# Mutating a minibinder against a Pseudonocardiaceae monooxygenase

The target was a monooxygenase from a Pseudonocardiaceae bacterium, or possibly one domain of it. Its binding site combined largely hydrophobic strands with loops rich in arginine. The binder was a helical protein of 63 residues. All structures and binding changes described here came from computational prediction, and none was measured.

Target sequence: MDQPLTLATVLIRGRMLLPVEWVWLARDPAAVRLCVSRSQYGSPPRPVPSRENPPERPPPGVAMWCVARAQLRDALAGRRPGFGHVVLATSPHRRRVLGIALWTADGWWRAITDSHVATQFLGESYAHVSSDREAVMVAAAANRLDPARLAELEGEAT

Starting binder: SSKKEFIKELKKEAEKYFTKEELKEIKKEYTEDYDEDEDEDSEDYEDDQITVIANKLIQKIKS

This is the structural model for those sequences.
Amino acid sequence: MDQPLTLATVLIRGRMLLPVEWVWLARDPAAVRLCVSRSQYGSPPRPVPSRENPPERPPPGVAMWCVARAQLRDALAGRRPGFGHVVLATSPHRRRVLGIALWTADGWWRAITDSHVATQFLGESYAHVSSDREAVMVAAAANRLDPARLAELEGEAT
Amino acid sequence: SSKKEFIKELKKEAEKYFTKEELKEIKKEYTEDYDEDEDEDSEDYEDDQITVIANKLIQKIKS
């Protein structure tokens, strides 16, 4: 799959509604992007640059945060989320709500979104690249194969 | 409460974009897990209503 997986939803903060796309790339399976756009109801807050965020620039009027796919999975399962520029939480009492706190230029910015949409998006992403395949891809990237060592291994196999 | 007023405003805005049949389906989404004896005025139910309606509305406006 060369095209991003996307799914549209909303962030709700008080009376402000902002369009959102969840974005996932099969070649970077461990990360999920939350892309927030301006609407007639308001403008997205500004993210703070982070080494954890991908270097890509979003379109004008769009703000982007990045979160581990596993963090989203754990939050939707009711487990404690990790720490970073995106904090996610659910509660059993709000059946359709995924709570989101975004670290912004003006501090923490809190909103809610539709947990069922996030669940569907996550499921679609795992259908394309499973958690097992993700782990293999992450390990391969971290170990980045040395060309000289790869040639040695190929020679030994013959 | 201000959430009750917001919900009324969301429902009015949704009427501009959705048919009666579509509005019934949206209502089913936020009511299907609640029985008729549950407190529809609870903050948790209000947040569920806001979430479902807002999601449908913003997607319709963007299309």

In the starting model, the binder's third helix lay across target V10, I12 and L17, while its acidic side chains paired with target R15, R94, R95 and R96. Each mutant was built from the incumbent, the best design so far, and compared with it. Mutations always refer to the binder, and target residues are marked as such.

## E13D/E38S/I61V

The bottom line on E13D/E38S/I61V was much poorer predicted binding. E13, in the first helix, had no stable contact. In the loops, E38 had formed a salt bridge with target R95, and I61 had rested on target Y41. Serine cannot replace that charge, a possible cause, but the mutant could not be placed reliably enough to tell.

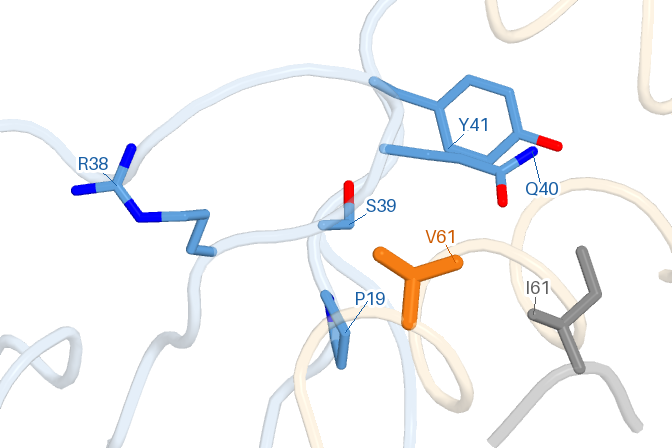
I61V overlaid on the earlier pose near target Q40 and Y41, with old side chains gray, new ones orange and target residues blue throughout the close-ups. Each close-up shows one of several predicted models, with close polar atoms joined by dashes; the description keeps to bonds found in a majority of the models.

## Y34A/E38D/L57H

For Y34A/E38D/L57H, the predicted outcome was a large loss of affinity. Loop residues Y34 and E38 had both engaged target R95, and L57, in the third helix, had grazed target Y41. Removing the ring and shortening the acid may have loosened the hold on R95, though no dependable pose emerged.

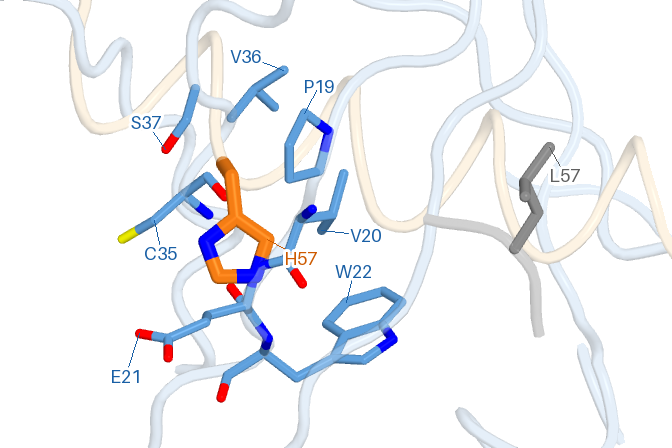
L57H overlaid on the earlier pose near target P19, E21 and W22.

## E29N/N55F/Q59L

With E29N/N55F/Q59L, computed affinity was severely compromised. E29, in the second helix, had paired with target R96. In the third helix, N55 had hydrogen-bonded to target T9, and Q59 to the backbone of target A8. The replacements could supply neither the charge nor those two hydrogen bonds, and the binder's position became uncertain.

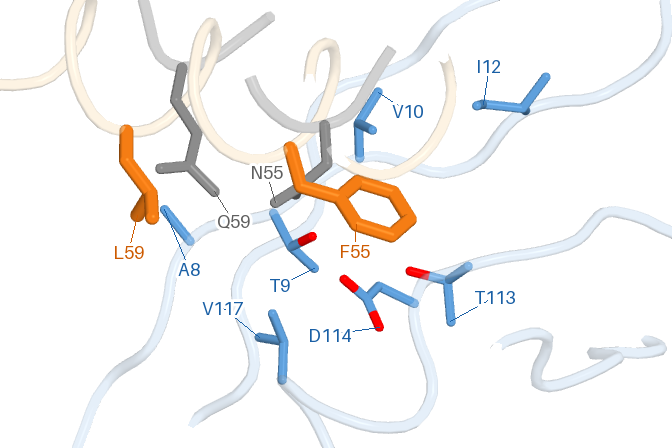
N55F and Q59L near target A8, T9 and V10.

## D44N/T51L/I58V

The D44N/T51L/I58V form was predicted to grip the target more tightly, and it became the incumbent. All three mutations lay in the third helix. D44 had leaned on target H93 and R94, whereas N44, whose amide can donate as well as accept hydrogen bonds, bonded to the backbone of target H93 and R95.

The more hydrophobic L51 kept threonine's contacts with target R96 and D114, exchanging target I12 for T113. The smaller V58 stayed on target V10 and P19, exchanging target Y41 for L17. Elsewhere, binder F6 reached target I12 and binder E13 hydrogen-bonded to target Y41. No single mutation could be credited.

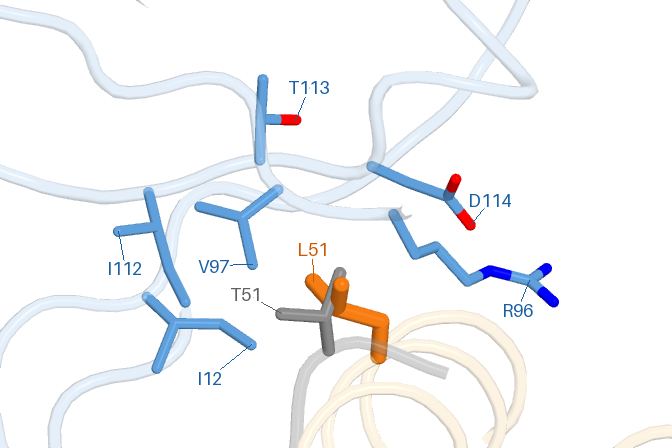
T51L among target I12, R96, T113 and D114.

## Y34I/D47E/L57V

Y34I/D47E/L57V probably impaired binding greatly, according to the model. Positions 34 and 57 lost their light contacts. In the third helix, E47 kept the salt bridge with target R94 but lost aspartate's packing against target V97. The binder shifted, undoing the contacts that its F6 and E13 had just gained.

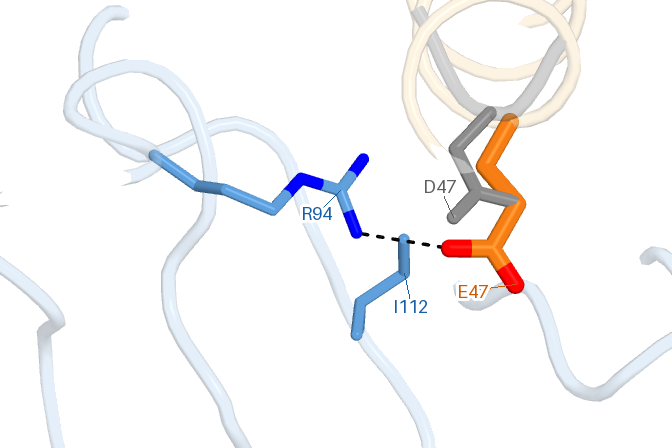
D47E near target R94 and I112, with the old binder overlaid on the new pose.

## K3W/D39Y/K62V

In the K3W/D39Y/K62V variant, the modelled hold on the target was essentially unchanged, so the incumbent stayed. W3 removed a positive charge near target R94 but only brushed that residue. Loop position 39 remained out of contact, and V62 settled against target P19, which lysine had grazed. These peripheral changes brought no net benefit.

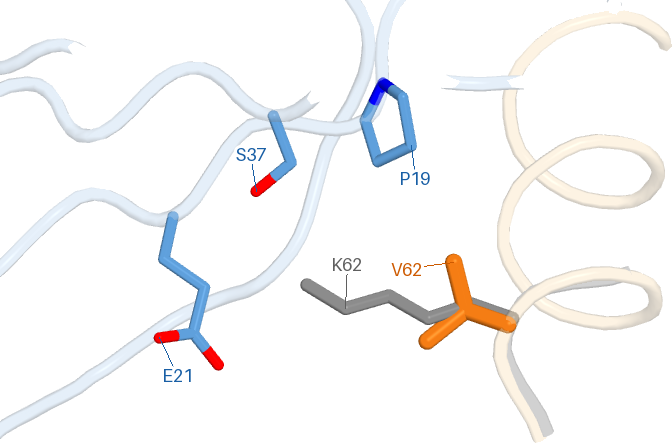
K62V near target P19, E21 and S37.

## L10Y/Y17L/N44F

L10Y/Y17L/N44F came down to far poorer predicted binding, with no trustworthy pose. In the first helix, L10 had packed against target L17, and Y17 had hydrogen-bonded to target Q40. Leucine could not make that bond, nor could phenylalanine reproduce the bonds from N44 to the target backbone. Either loss may have contributed.

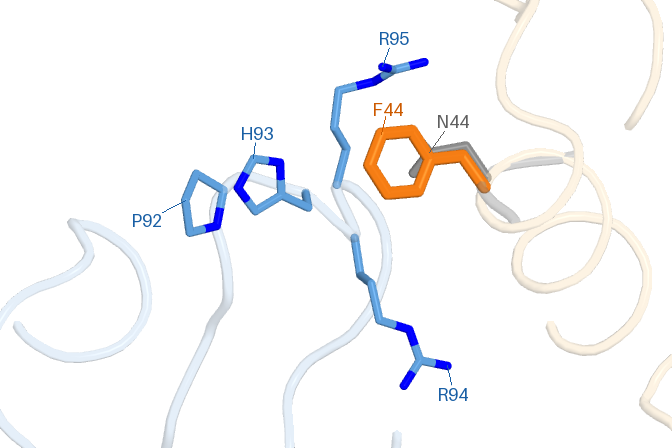
N44F overlaid on the earlier pose near target H93, R94 and R95.

## D47E

For D47E alone, the prediction was a loss of affinity. The salt bridge with target R94 survived, but the contact with target V97 disappeared, and the binder shifted much as it had in Y34I/D47E/L57V. Since the charge was the same, the extra methylene presumably made the side chain too long to hold the original arrangement.

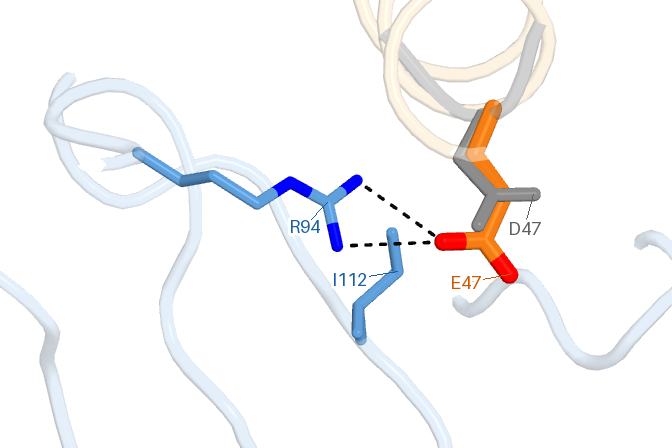
D47E beside target R94 and I112, with the old binder overlaid on the new pose.

## E9D/D39F/E43D

E9D/D39F/E43D left predicted affinity badly compromised. D9, in the first helix, preserved the salt bridge with target R15, and F39 found no partner. In the third helix, E43 had packed and paired with target R94, which the shorter D43 hardly reached. That loss was a plausible cause, as was aspartate's weaker tendency to form helices.

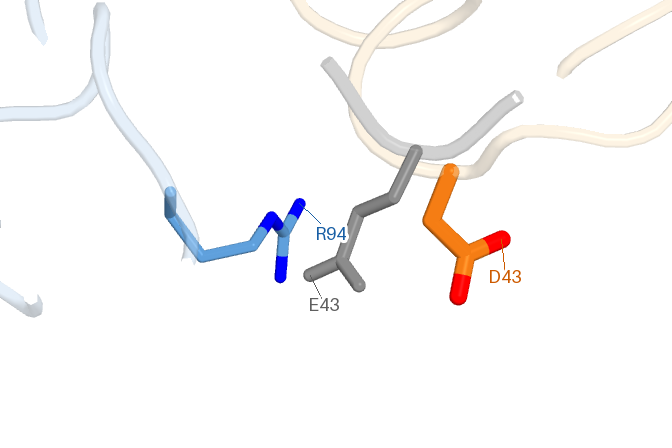
E43D beside target R94.

## K62P

The K62P form gripped the target more tightly in the prediction and took over as incumbent. Near the binder's C-terminus, lysine had skimmed target P19, E21 and S37, while proline made no lasting contact. The contacts did not explain the gain, although proline may have stiffened the tail.

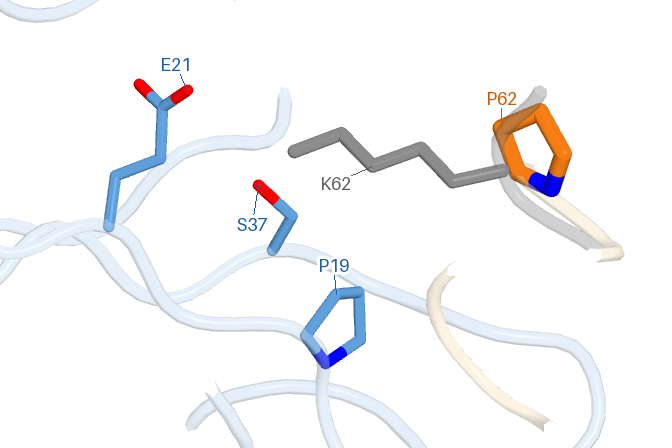
K62P near target P19, E21 and S37.

## V58L

V58L was expected to impair binding severely. Leucine kept valine's contacts with target V10, L17 and P19 and added target L18 and Y41, but binder L10 lost touch with target L17. The larger side chain may have crowded the patch. Touching more residues did not amount to a better fit.

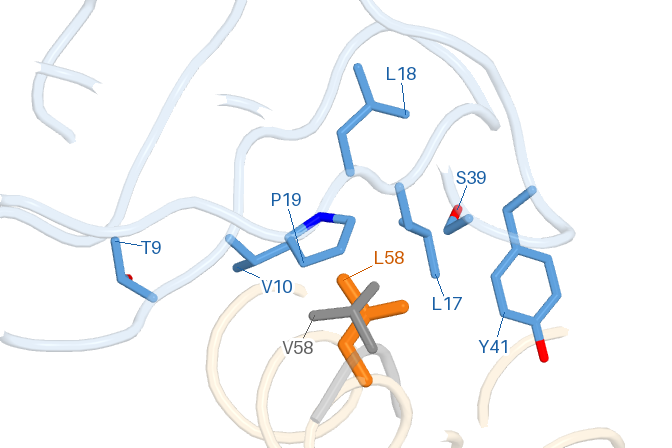
V58L among target V10, L17, L18, P19 and Y41.

## E5K/D47E/L57R

In the E5K/D47E/L57R variant, the computed hold was far weaker and the binder's placement unreliable. E5, in the first helix, had grazed target R15, and L57 had grazed target L17 and Y41. Besides repeating the unfavorable D47E, this mutant brought two positive charges toward an arginine-rich site, which may have repelled them.

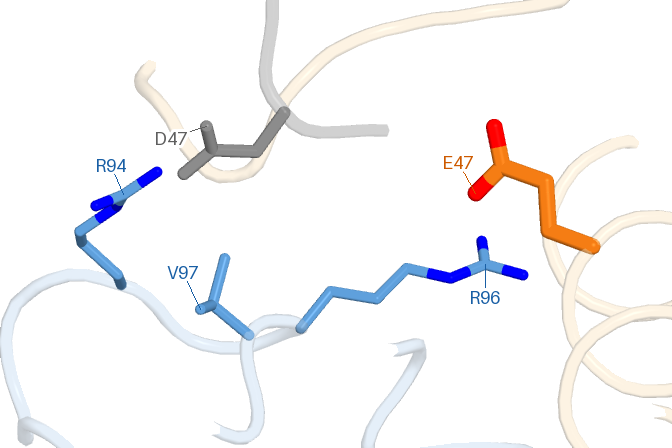
D47E overlaid on the earlier pose near target R94, R96 and V97.

## E9K/V58L/Q59N

The verdict on E9K/V58L/Q59N was much poorer predicted binding, with no credible pose. E9K reversed the charge facing target R15, and Q59N shortened a side chain that had been bonding to the backbone of target T9. Both may have hurt, but V58L had already caused a large predicted loss alone.

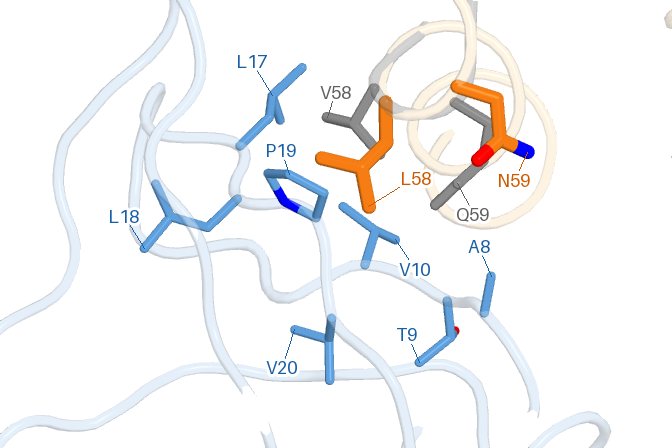
V58L and Q59N overlaid on the earlier pose near target T9, V10, L17 and P19.

## Y34L/E46L/I61V

For Y34L/E46L/I61V, the predicted outcome was a gain of affinity, making it the new incumbent. L34 gave up tyrosine's hydrogen bond to target R95, position 46 in the third helix stayed clear of the target, and V61 rested on target Q40 as isoleucine had.

The gain may have been indirect, since binder E38 and D48 now both formed salt bridges with target R95. The result also showed that I61V, previously part of a poorly scoring mutant, could be tolerated.

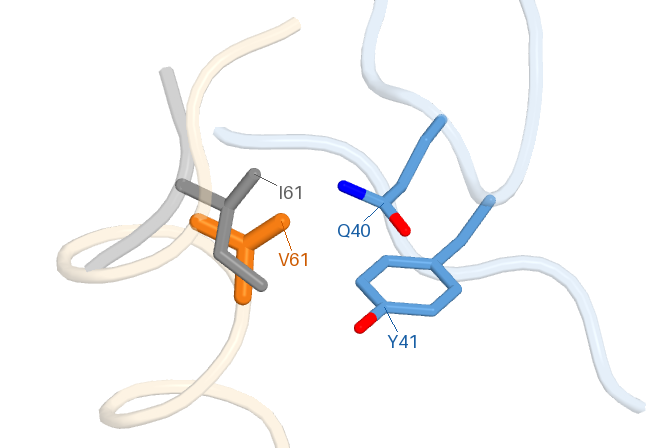
I61V beside target Q40 and Y41.

## Y17L/L51Y/L57I

Y17L/L51Y/L57I compromised modelled affinity. L17 lost tyrosine's faint contact with target Q40, while I57 packed against target Y41. Y51 kept all of leucine's neighbors and added a hydrogen bond to the backbone of target T113. However, binder D47 lost its packing on target V97, and binder D48 exchanged packing on target R96 for a salt bridge. The bulky ring may have displaced them, though it was never tested alone.

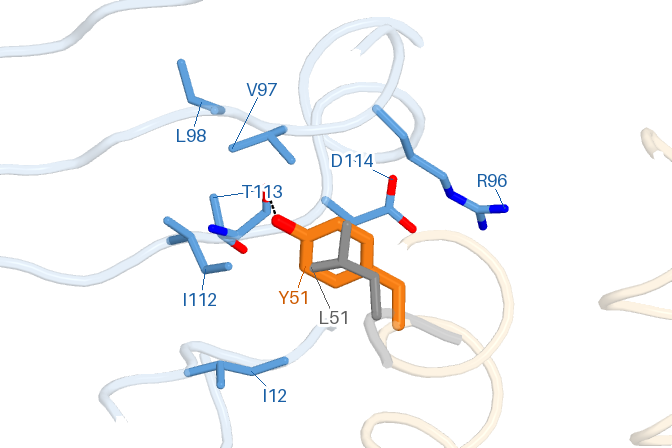
L51Y among target I12, R96, V97, I112, T113 and D114.

## F6E/V52Q/V61Q

The F6E/V52Q/V61Q form was predicted to grip far less tightly and had no well-defined pose. F6, in the first helix, had packed against target I12 and R15, V52 had brushed target R96, and V61 had touched target Q40. All three became polar, and glutamate seemed a particularly poor partner for the hydrophobic I12.

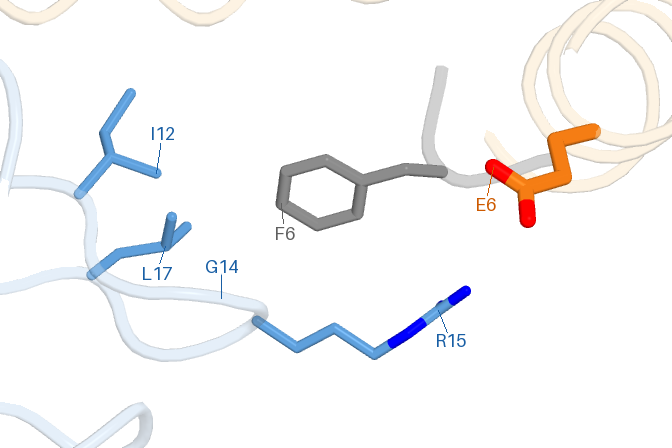
F6E overlaid on the earlier pose near target I12, R15 and L17.

## F6L/N44F/V58L

F6L/N44F/V58L probably impaired binding heavily, going by the prediction. The binder shifted, taking L6 from target I12 and R15 to Y41, and L58 from the patch around target V10 to A8 and T9. F44 leaned on target R94 without asparagine's hydrogen bonds. Hydrophobic side chains evidently found other surfaces, but the original fit was lost.

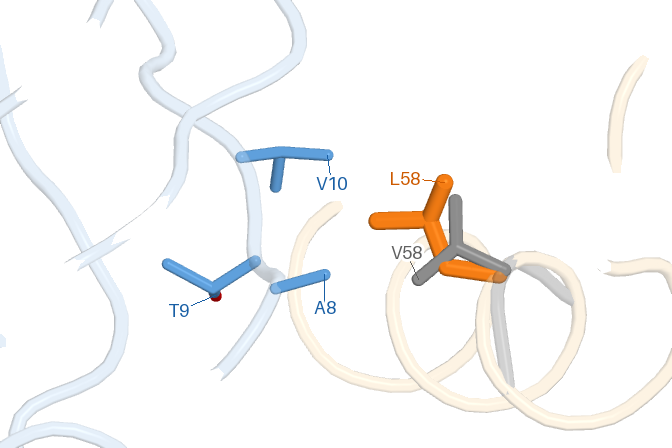
V58L near target A8, T9 and V10, with the old binder overlaid on the new pose.

## The resulting design and what the target favored

The best design carried Y34L/D44N/E46L/T51L/I58V/I61V/K62P. It had a confidently modelled interface and was predicted to bind far better than the starting binder.

Final binder: SSKKEFIKELKKEAEKYFTKEELKEIKKEYTEDLDEDEDEDSENYLDDQILVIANKLVQKVPS

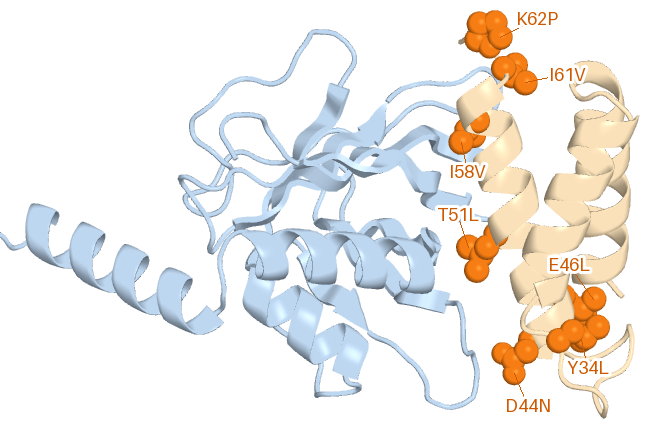
The final complex, with the target pale blue, the binder pale orange and the mutated side chains as orange spheres.

The predictions favored a third helix with closely fitted hydrophobic side chains: L51 between target I12, R96 and I112, and the small A54 and V58 over target V10 and L17. The aromatic F6 covered target I12 and R15 from the first helix.

Around this core, the preferred design paired acids with arginines: binder E9 with target R15, D47 with target R94, E38 and D48 with target R95, and E29 and D33 with target R96. The amides of N44 and Q59 bonded to the target backbone, and binder E13 bonded to target Y41. In the tail, proline was favored over lysine at position 62.

The clearest changes to avoid, each tested alone, were lengthening D47 to glutamate and enlarging V58 to leucine. Evidence from combined mutations also argued, less directly, against adding positive charge, replacing F6 or exchanging hydrogen-bonding amides for hydrophobic side chains.